Interviewer: The target is small ribosomal subunit protein uS9, from a Candidatus Dojkabacteria bacterium.

Target sequence: MAAKKYTYAYGRRKTATATVRLYPEAGVSTINGKPAEEVYVGIAGQKRLVMPLTTAGLNPKDYHFTVQAKGGGVAAQLGAITLGLARCVVNIDAELKKPLKDAGLLTRDPRMVERKKPGMRKARKAEQYSKR

Starting minibinder sequence: DEEEEEERIREMADDMEFMMEFAEEIMKEMAEKKDDEEEREHMKEQLEKNFEFMLEEMDEAIEKMAEESPEAARQLQEMKNSFEASFEELISQ

In silico complex, binder last:
């Protein structure tokens, strides 16, 4: 079984960092030593936290994870944790990378830099020509 | 945009520093497992996979930057090359 041992990965979101270890056995997931359910209280938060597992088709009940998170606020740390967890899932089986990438779970911040299309360069040149 | 380019380069440098710190912690844990070769090999394989995640992020940043600023893309490429050398040196210990 390829996932017999734990996998680990890191994740970052702004100033938040997370180191995640994912274990292929049921247990209580922790964040900085506290149960994850106490850190991200509520159904929506817990669903986002384990989304990398469910998106990959894994049952969250068969796994637990430990997290060391630093920096940022609770929301930024959640982003760092989910990125790190998604990377842990890819480390179990590389074939799981595609569904996670398509769901946007392997992207740190899609709002960083959007490169203009090559047509944008043509449009800018055509715009200059038209205005002059 | 030049200020924005410099900020992105700085963020990549911070990411590299974090990854090296992360790798150093893993290397210390591997040293504690010197009597368990299977565990050390597993930890090393996992570390190398995390290194590849960082390289992918660098490659994506370089590709996007190349369309706006070939000069900044060259800086990121030099940073990537230096990072690869530093990581390779670390894991060879």
């Amino acid at each position: 079984m390829a996932a017999k041992k734990y996998t680990y990965a890191y994740g970052r979101r702004k100033t938040a960092t997370a180191t995640v270890r994912l274990y292929p056995e049921a247990g209580v997931s922790t964040i900085n030593g506290k149960p994850a359910e106490e850190v991200y209280v509520g159904i929506a938060g817990q669903k986002r936290l384990v989304m990398p597992l469910t998106t990959a088709g894994l049952n969250p009940k068969d796994y637990h994870f430990t997290v060391q998170a630093k920096g940022g606020g609770v929301a930024a740390q959640l982003g760092a944790i989910t990125l790190g967890l998604a990377r842990c899932v890819v480390n179990i089986d590389a074939e799981l990378k595609k569904p996670l990438k398509d769901a946007g779970l392997l992207t740190r911040d899609p709002r960083m830099v959007e490169r203009k299309k090559p047509g944008m360069r043509k449009a800018r040149k055509a715009e200059q020509y038209s205005k002059r | 945009d030049e200020e924005e380019e410099e900020e992105r380069i700085r963020e990549m440098a911070d990411d590299m520093e974090f990854m090296m710190e992360f790798a150093e912690e893993i290397m210390k844990e591997m040293a504690e497992k010197k009597d368990d070769e299977e565990e050390r090999e597993h930890m090393k394989e996992q570390l190398e996979k995390n290194f590849e995640f960082m390289l992918e992020e660098m490659d994506e940043a370089i590709e996007k930057m190349a369309e706006e600023s070939p000069e900044a893309a060259r800086q990121l490429q030099e940073m990537k090359n230096s990072f690869e050398a530093s990581f390779e040196e670390l894991i060879s210990q």

Designer: None of these binders has been made or tested, so every structure and binding effect here is a prediction.

Interviewer: What's the binding verdict on Glu4→Asp/Asp15→Lys/Phe53→Tyr?

Designer: Very unfavorable: much weaker predicted binding, with no reliable placement on the target. In the starting design, our template, binder Asp15 on the first helix forms salt bridges with target Arg12 and Arg108, so a lysine there plausibly brings repulsion. Binder Phe53, on the second helix, rests against target Arg87, Val90 and Asn91, while binder Glu4 only grazes the target. The three mutations can't be judged separately.

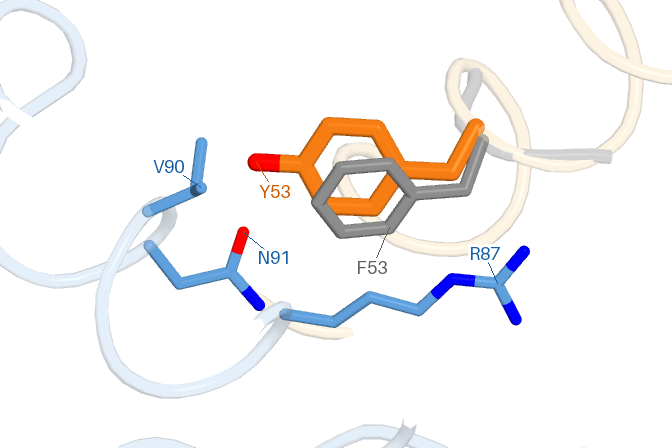
Phe53→Tyr, laid onto the template's pose beside target Arg87, Val90 and Asn91, with the old side chain gray, the new one orange and target residues blue. These views use one predicted model apiece and draw its polar contacts as dashes; a bond that most other predictions lack is treated as absent in the text.

Interviewer: How would you categorise Glu57→Ala/Glu67→Tyr?

Designer: Affinity-reducing, by prediction. Binder Glu57 pairs with Arg87 on a target helix; alanine loses that salt bridge, and the binder shifts. Position 67 goes from brushing target Arg115 to holding no lasting contact. Leaving Arg87 without its acidic partner seems the likelier cost.

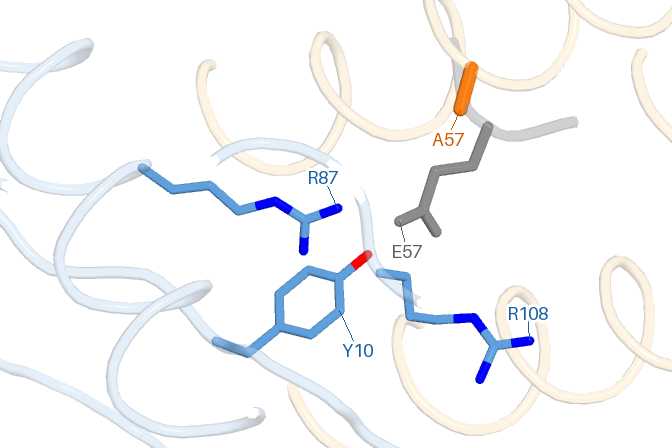
Glu57→Ala, with target Tyr10, Arg87 and Arg108.

Interviewer: After Phe18→Gln/Phe53→Gln, how well does this binder bind?

Designer: Less well than before, according to the prediction. Binder Phe18 lies across target Tyr10, Arg12 and Thr17. Glutamine hydrogen-bonds to that tyrosine but loses the threonine. Binder Gln53 still meets target Arg87 and Val90 and hydrogen-bonds to Asn91, in a shifted pose. I infer that the new hydrogen bonds don't repay the loss of nonpolar surface.

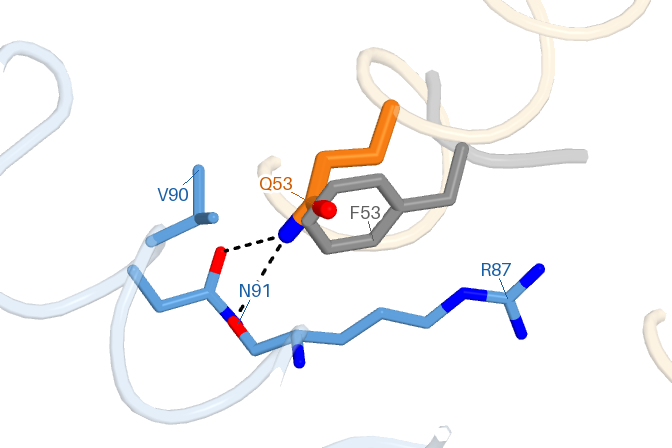
Phe53→Gln, with target Arg87, Val90 and Asn91.

Interviewer: What's the verdict on Ile26→Leu/Gln46→His/Asn50→Asp?

Designer: Strongly unfavorable: predicted binding is far weaker, and no dependable pose emerges. In the template, binder Ile26 touches target Tyr8. Binder Gln46 hydrogen-bonds to the backbone of that tyrosine, and binder Asn50 to the backbone of target Tyr8 and Tyr10. Side-chain amides suit a strand's exposed backbone because they both donate and accept hydrogen bonds. Histidine has a different reach and aspartate can't donate, which may be the trouble.

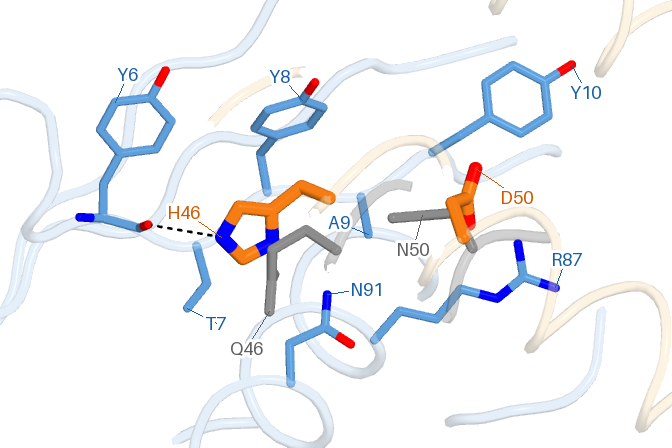
Gln46→His/Asn50→Asp, with target Tyr6 through Tyr10, Arg87 and Asn91.

Interviewer: Where would you class Asp15→Asn/Glu39→Gly/Gln46→Arg/Lys49→Arg?

Designer: As sharply affinity-reducing in the prediction, again without a trustworthy pose. The mutations remove the charges that pair binder Asp15 with target Arg12 and Arg108, and binder Glu39 with target Lys5. They also replace binder Gln46 at the strand and binder Lys49, which hydrogen-bonds to the backbone of target Asn91. Making the binder more positive probably suits this basic surface poorly.

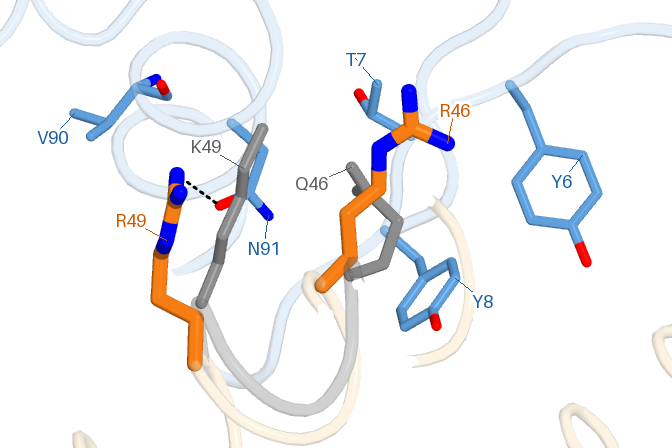
Gln46→Arg/Lys49→Arg, with target Tyr6, Thr7, Tyr8, Val90 and Asn91.

Interviewer: How well does it bind after Asp15→Tyr/Phe53→Tyr?

Designer: Probably less well, as modelled. Binder Tyr15 reaches target Tyr10 and Arg12 but can't replace the aspartate's salt bridges. Binder Tyr53 keeps target Arg87 and trades Val90 and Asn91 for Tyr10. The binder moves, and its Glu39 and His42 let go of target Lys5. Every replacement of Asp15 so far accompanies a predicted loss, though always alongside other mutations.

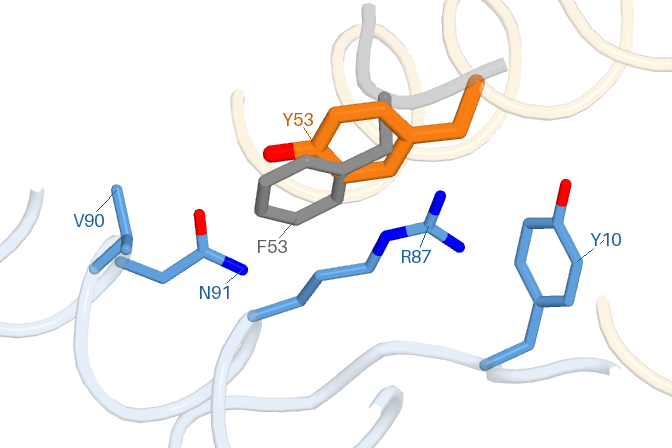
Phe53→Tyr, with target Tyr10, Arg87, Val90 and Asn91.

Interviewer: And the binding verdict on Ile26→Pro/Glu60→Asp?

Designer: Favorable: stronger predicted binding, so this becomes the template. Binder Pro26 sits against target Tyr8 as isoleucine did, and binder Asp60 loses a faint contact with target Lys101. Nearby, the backbone hydrogen bonds from binder Met43 and Leu47 to target Tyr8 give way to one from binder Phe22. Binder Met43 gains target Tyr6, and binder Gln46 bonds to target Asn91. Proline usually disturbs a helix, and these contacts don't clearly explain the gain.

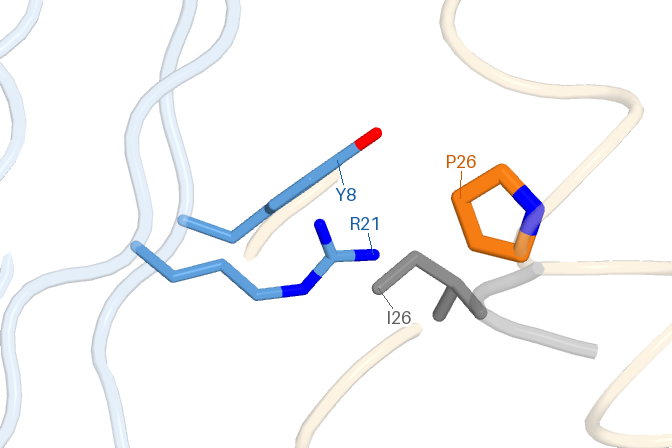
Ile26→Pro, with target Tyr8 and Arg21.

Interviewer: Which category fits Glu39→Leu/Glu45→Arg/Glu57→Lys?

Designer: Affinity-reducing, as computed. Binder Leu39 gives up the salt bridge to target Lys5. Binder Lys57 gives up the one to target Arg87 and brings a positive charge close to target Arg108. Position 45 stays off the target, while binder Asn50 and Met54 lose contacts with target Tyr10. Lost pairing and added repulsion are a plausible explanation.

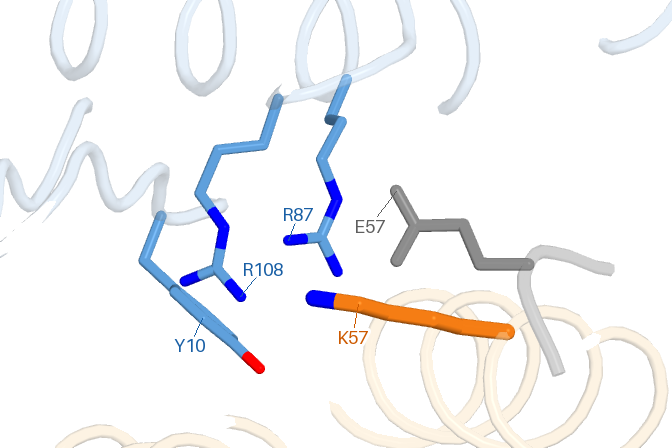
Glu57→Lys, with target Tyr10, Arg87 and Arg108.

Interviewer: After Arg8→Tyr/Phe53→Leu/Met54→Asp/Glu57→Leu, how well does it bind?

Designer: Better than before, by prediction, and all four carry forward. Binder Leu57 only skims the target, but binder Asp54 takes over the salt bridge to target Arg87. It also hydrogen-bonds to target Tyr10, which methionine simply leaned on. Binder Leu53 keeps target Arg87 but loses Val90, and binder Tyr8 settles against target Met112, where arginine only brushed Val113. In the shifted pose, binder Glu11 pairs with target Arg12. No mutation is isolated, but I infer that Glu57 is dispensable when another acid serves Arg87.

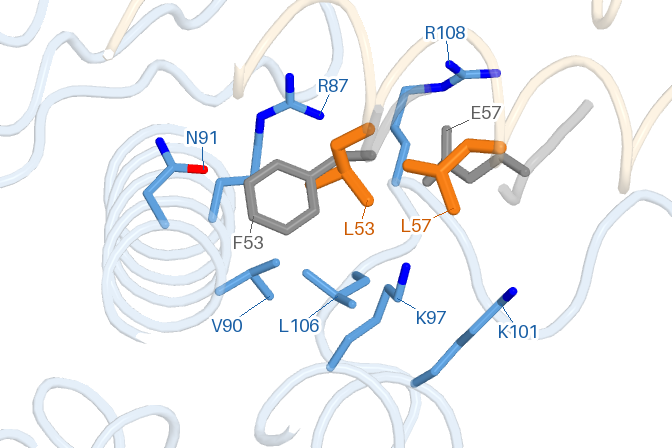
Phe53→Leu/Glu57→Leu, with target residues including Arg87, Val90, Lys101 and Leu106.

Interviewer: What's the verdict on Pro26→Leu/Met43→Trp/Asp54→Trp/Ser69→Met?

Designer: Very unfavorable: much weaker predicted binding. Binder Trp54 loses the salt bridge to target Arg87 and the hydrogen bond to target Tyr10. Binder Leu26 presses more closely on target Tyr8, binder Trp43 reaches target Tyr6, Tyr8 and Arg21, and binder Met69 grazes target Pro110. The pose moves, and the added bulk apparently doesn't compensate for the lost polar contacts.

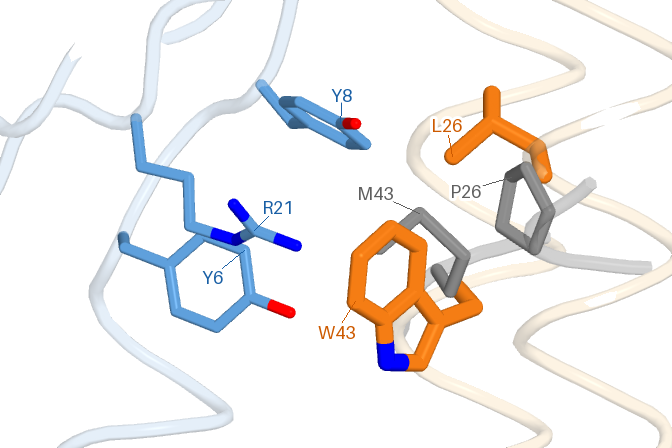
Met43→Trp/Pro26→Leu, with target Tyr6, Tyr8 and Arg21.

Interviewer: How do you categorise Asp1→Tyr/Glu5→Tyr/Glu7→Asp/Leu47→Phe?

Designer: Affinity-reducing, the prediction says. Binder Glu5 pairs with Arg115 in a target loop, which binder Asp1 also brushes, and neither tyrosine holds a contact. Position 7 remains off the target, and binder Phe47 meets target Tyr8 as leucine did. Binder Glu11 switches from target Arg12 to Arg108. Losing negative charge near that loop may contribute.

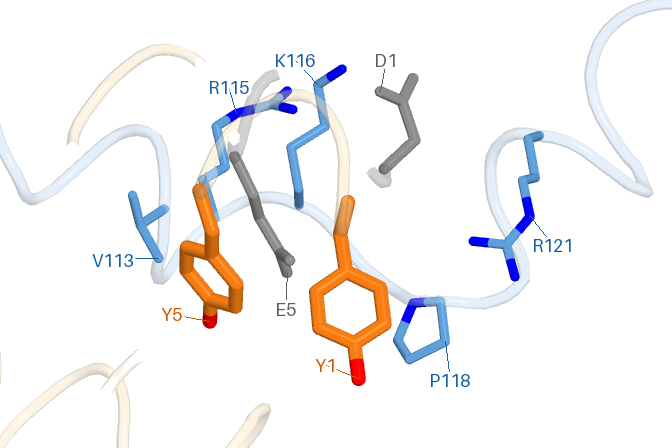
Glu5→Tyr/Asp1→Tyr, with target residues including Val113, Arg115 and Lys116.

Interviewer: How well does it bind after Pro26→Trp/Leu47→Asn/Asp60→Thr/Glu67→Arg?

Designer: Probably less well than the template, as modelled. Binder Trp26 spreads across target Tyr6, Tyr8 and Arg21, but binder Asn47 loses leucine's contact with that Tyr8. Binder Asp60, which in this template forms a salt bridge with target Lys101, becomes a threonine offering just a hydrogen bond. Binder Arg67 adds positive charge without a contact. Once again, a larger side chain at 26 touches more without the design improving.

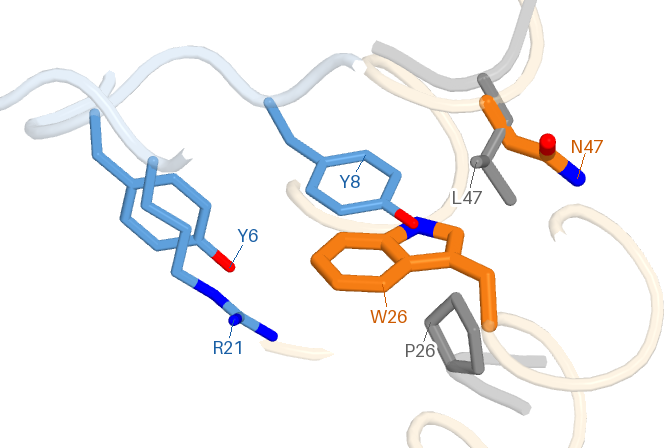
Pro26→Trp/Leu47→Asn, with target Tyr6, Tyr8 and Arg21.

Interviewer: What's the binding verdict on Asp14→Leu/Met19→Gly/Pro26→Ile?

Designer: Favorable: stronger computed binding, making this the template. Binder Leu14 lies against target Arg12 in place of a salt bridge, while binder Glu11 and Asp15 still pair with that arginine. Binder Gly19 gives up most of methionine's contact with target Tyr10, and the restored Ile26 regains a firmer contact with target Tyr8. The binder shifts: its Glu11 gains a backbone hydrogen bond to target Arg12 and its Glu29 pairs with target Arg21, while its Met43 and Leu47 leave target Tyr8. Glycine may make room for that move, though no design tests it alone.

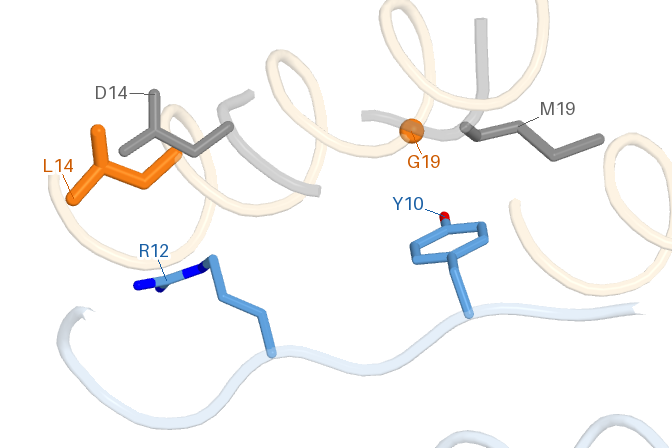
Asp14→Leu/Met19→Gly, with target Tyr10 and Arg12.

Interviewer: Which category does Asp1→Ser/Glu68→Leu/Glu78→Gln fall into?

Designer: Affinity-neutral by prediction, so the template stays. None of the three original residues has a lasting target contact in the template. Binder Leu68 picks up target Pro110, and as the pose shifts, binder Tyr8 moves from target Met112 to Arg108 and Pro110. These loop contacts seem roughly interchangeable.

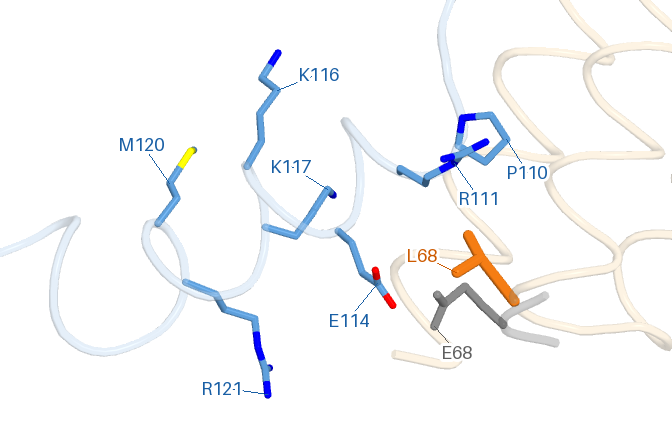
Glu68→Leu, with target residues including Pro110, Arg111 and Glu114.

Interviewer: After Asp1→Leu/Phe18→Leu/Leu53→Val, how well does it bind?

Designer: About as well as before, in the prediction, and the mutations aren't kept. Binder Leu18 covers target Tyr10, Arg12 and Thr17 just as phenylalanine does. Binder Val53 touches target Arg87 and Val90 more lightly than leucine, position 1 stays free, and the pose shifts. Set beside the glutamine design, this suggests that position 18 wants a nonpolar side chain but needn't be aromatic.

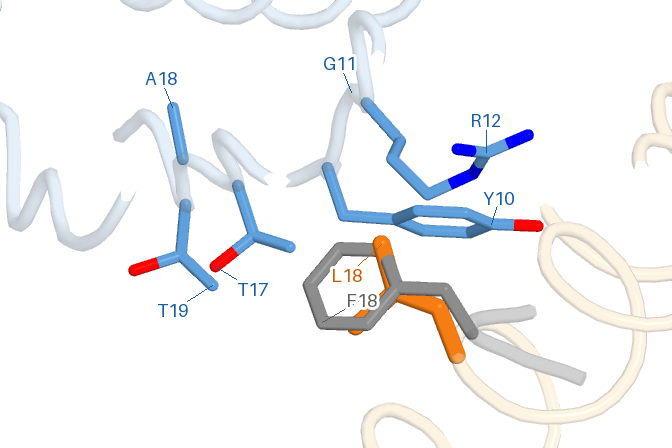
Phe18→Leu, with target residues including Tyr10, Arg12 and Thr17.

Interviewer: And the verdict on Pro70→Leu/Ser82→Asp?

Designer: Indifferent: no real change in predicted binding, so the template stands. Both positions lie on the binder's third helix and make no sustained target contact before or after, although the pose moves. The added acid seems to bring little without a partner.

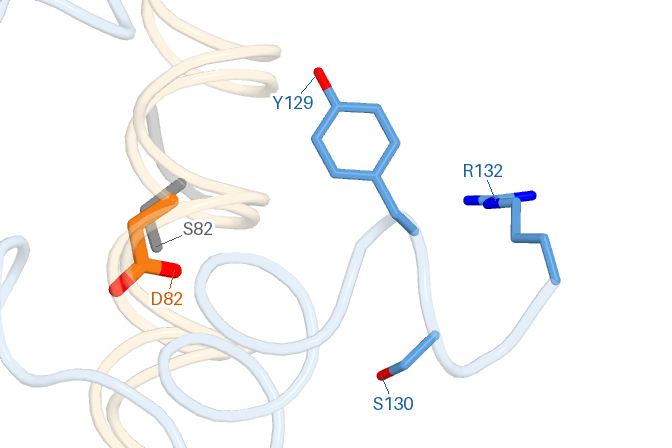
Ser82→Asp, with target Tyr129, Ser130 and Arg132.

Interviewer: Which design comes out best overall?

Designer: The template reached with Asp14→Leu/Met19→Gly/Pro26→Ile. Its predicted binding is far better than the starting design's, and its modelled interface is confident. Relative to the start, it carries Arg8→Tyr/Asp14→Leu/Met19→Gly/Phe53→Leu/Met54→Asp/Glu57→Leu/Glu60→Asp.

Final sequence: DEEEEEEYIREMALDMEFGMEFAEEIMKEMAEKKDDEEEREHMKEQLEKNFELDLELMDDAIEKMAEESPEAARQLQEMKNSFEASFEELISQ

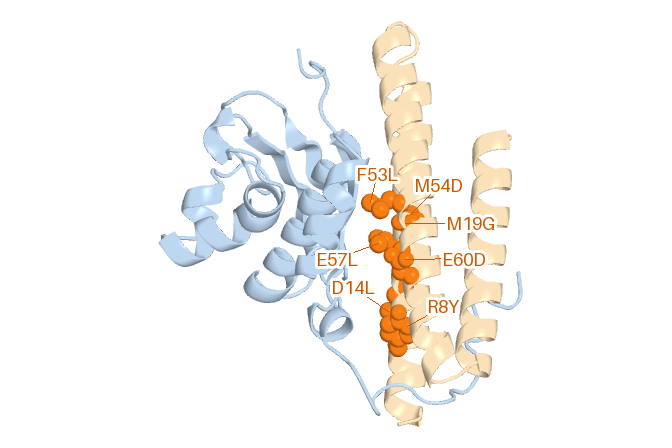
The whole final complex, with the target pale blue, the binder pale orange and side chains that differ from the start as orange spheres.

Interviewer: What does this target want from a binder?

Designer: The predictions favor two helices that cover its tyrosine-bearing strand and supply acids to the surrounding basic residues. Nonpolar side chains at binder 18, 22 and 26 cover target Tyr8, Tyr10 and their neighbours, with phenylalanine or leucine serving at 18. Binder His42, Gln46 and Asn50 hydrogen-bond to the backbone of target Tyr6 and Tyr8. At binder 53, a modest nonpolar side chain is enough beside target Arg87 and Val90.

For charge, they favor binder Glu11 and Asp15 by target Arg12 and Arg108, and an acid for target Arg87, best placed in these designs at binder 54, where it also bonds to target Tyr10. Binder Glu4, Glu29, Glu56 and Asp60 add pairs with target Arg115, Arg21, Lys97 and Lys101, respectively.

They disfavor designs that remove Asp15, leave target Arg87 without an acid, put positive charge near the target's arginines, replace the amides at binder 46 and 50, or put tryptophan at binder 26, 43 or 54. Since the mutations always come in groups, each single-position preference remains an inference.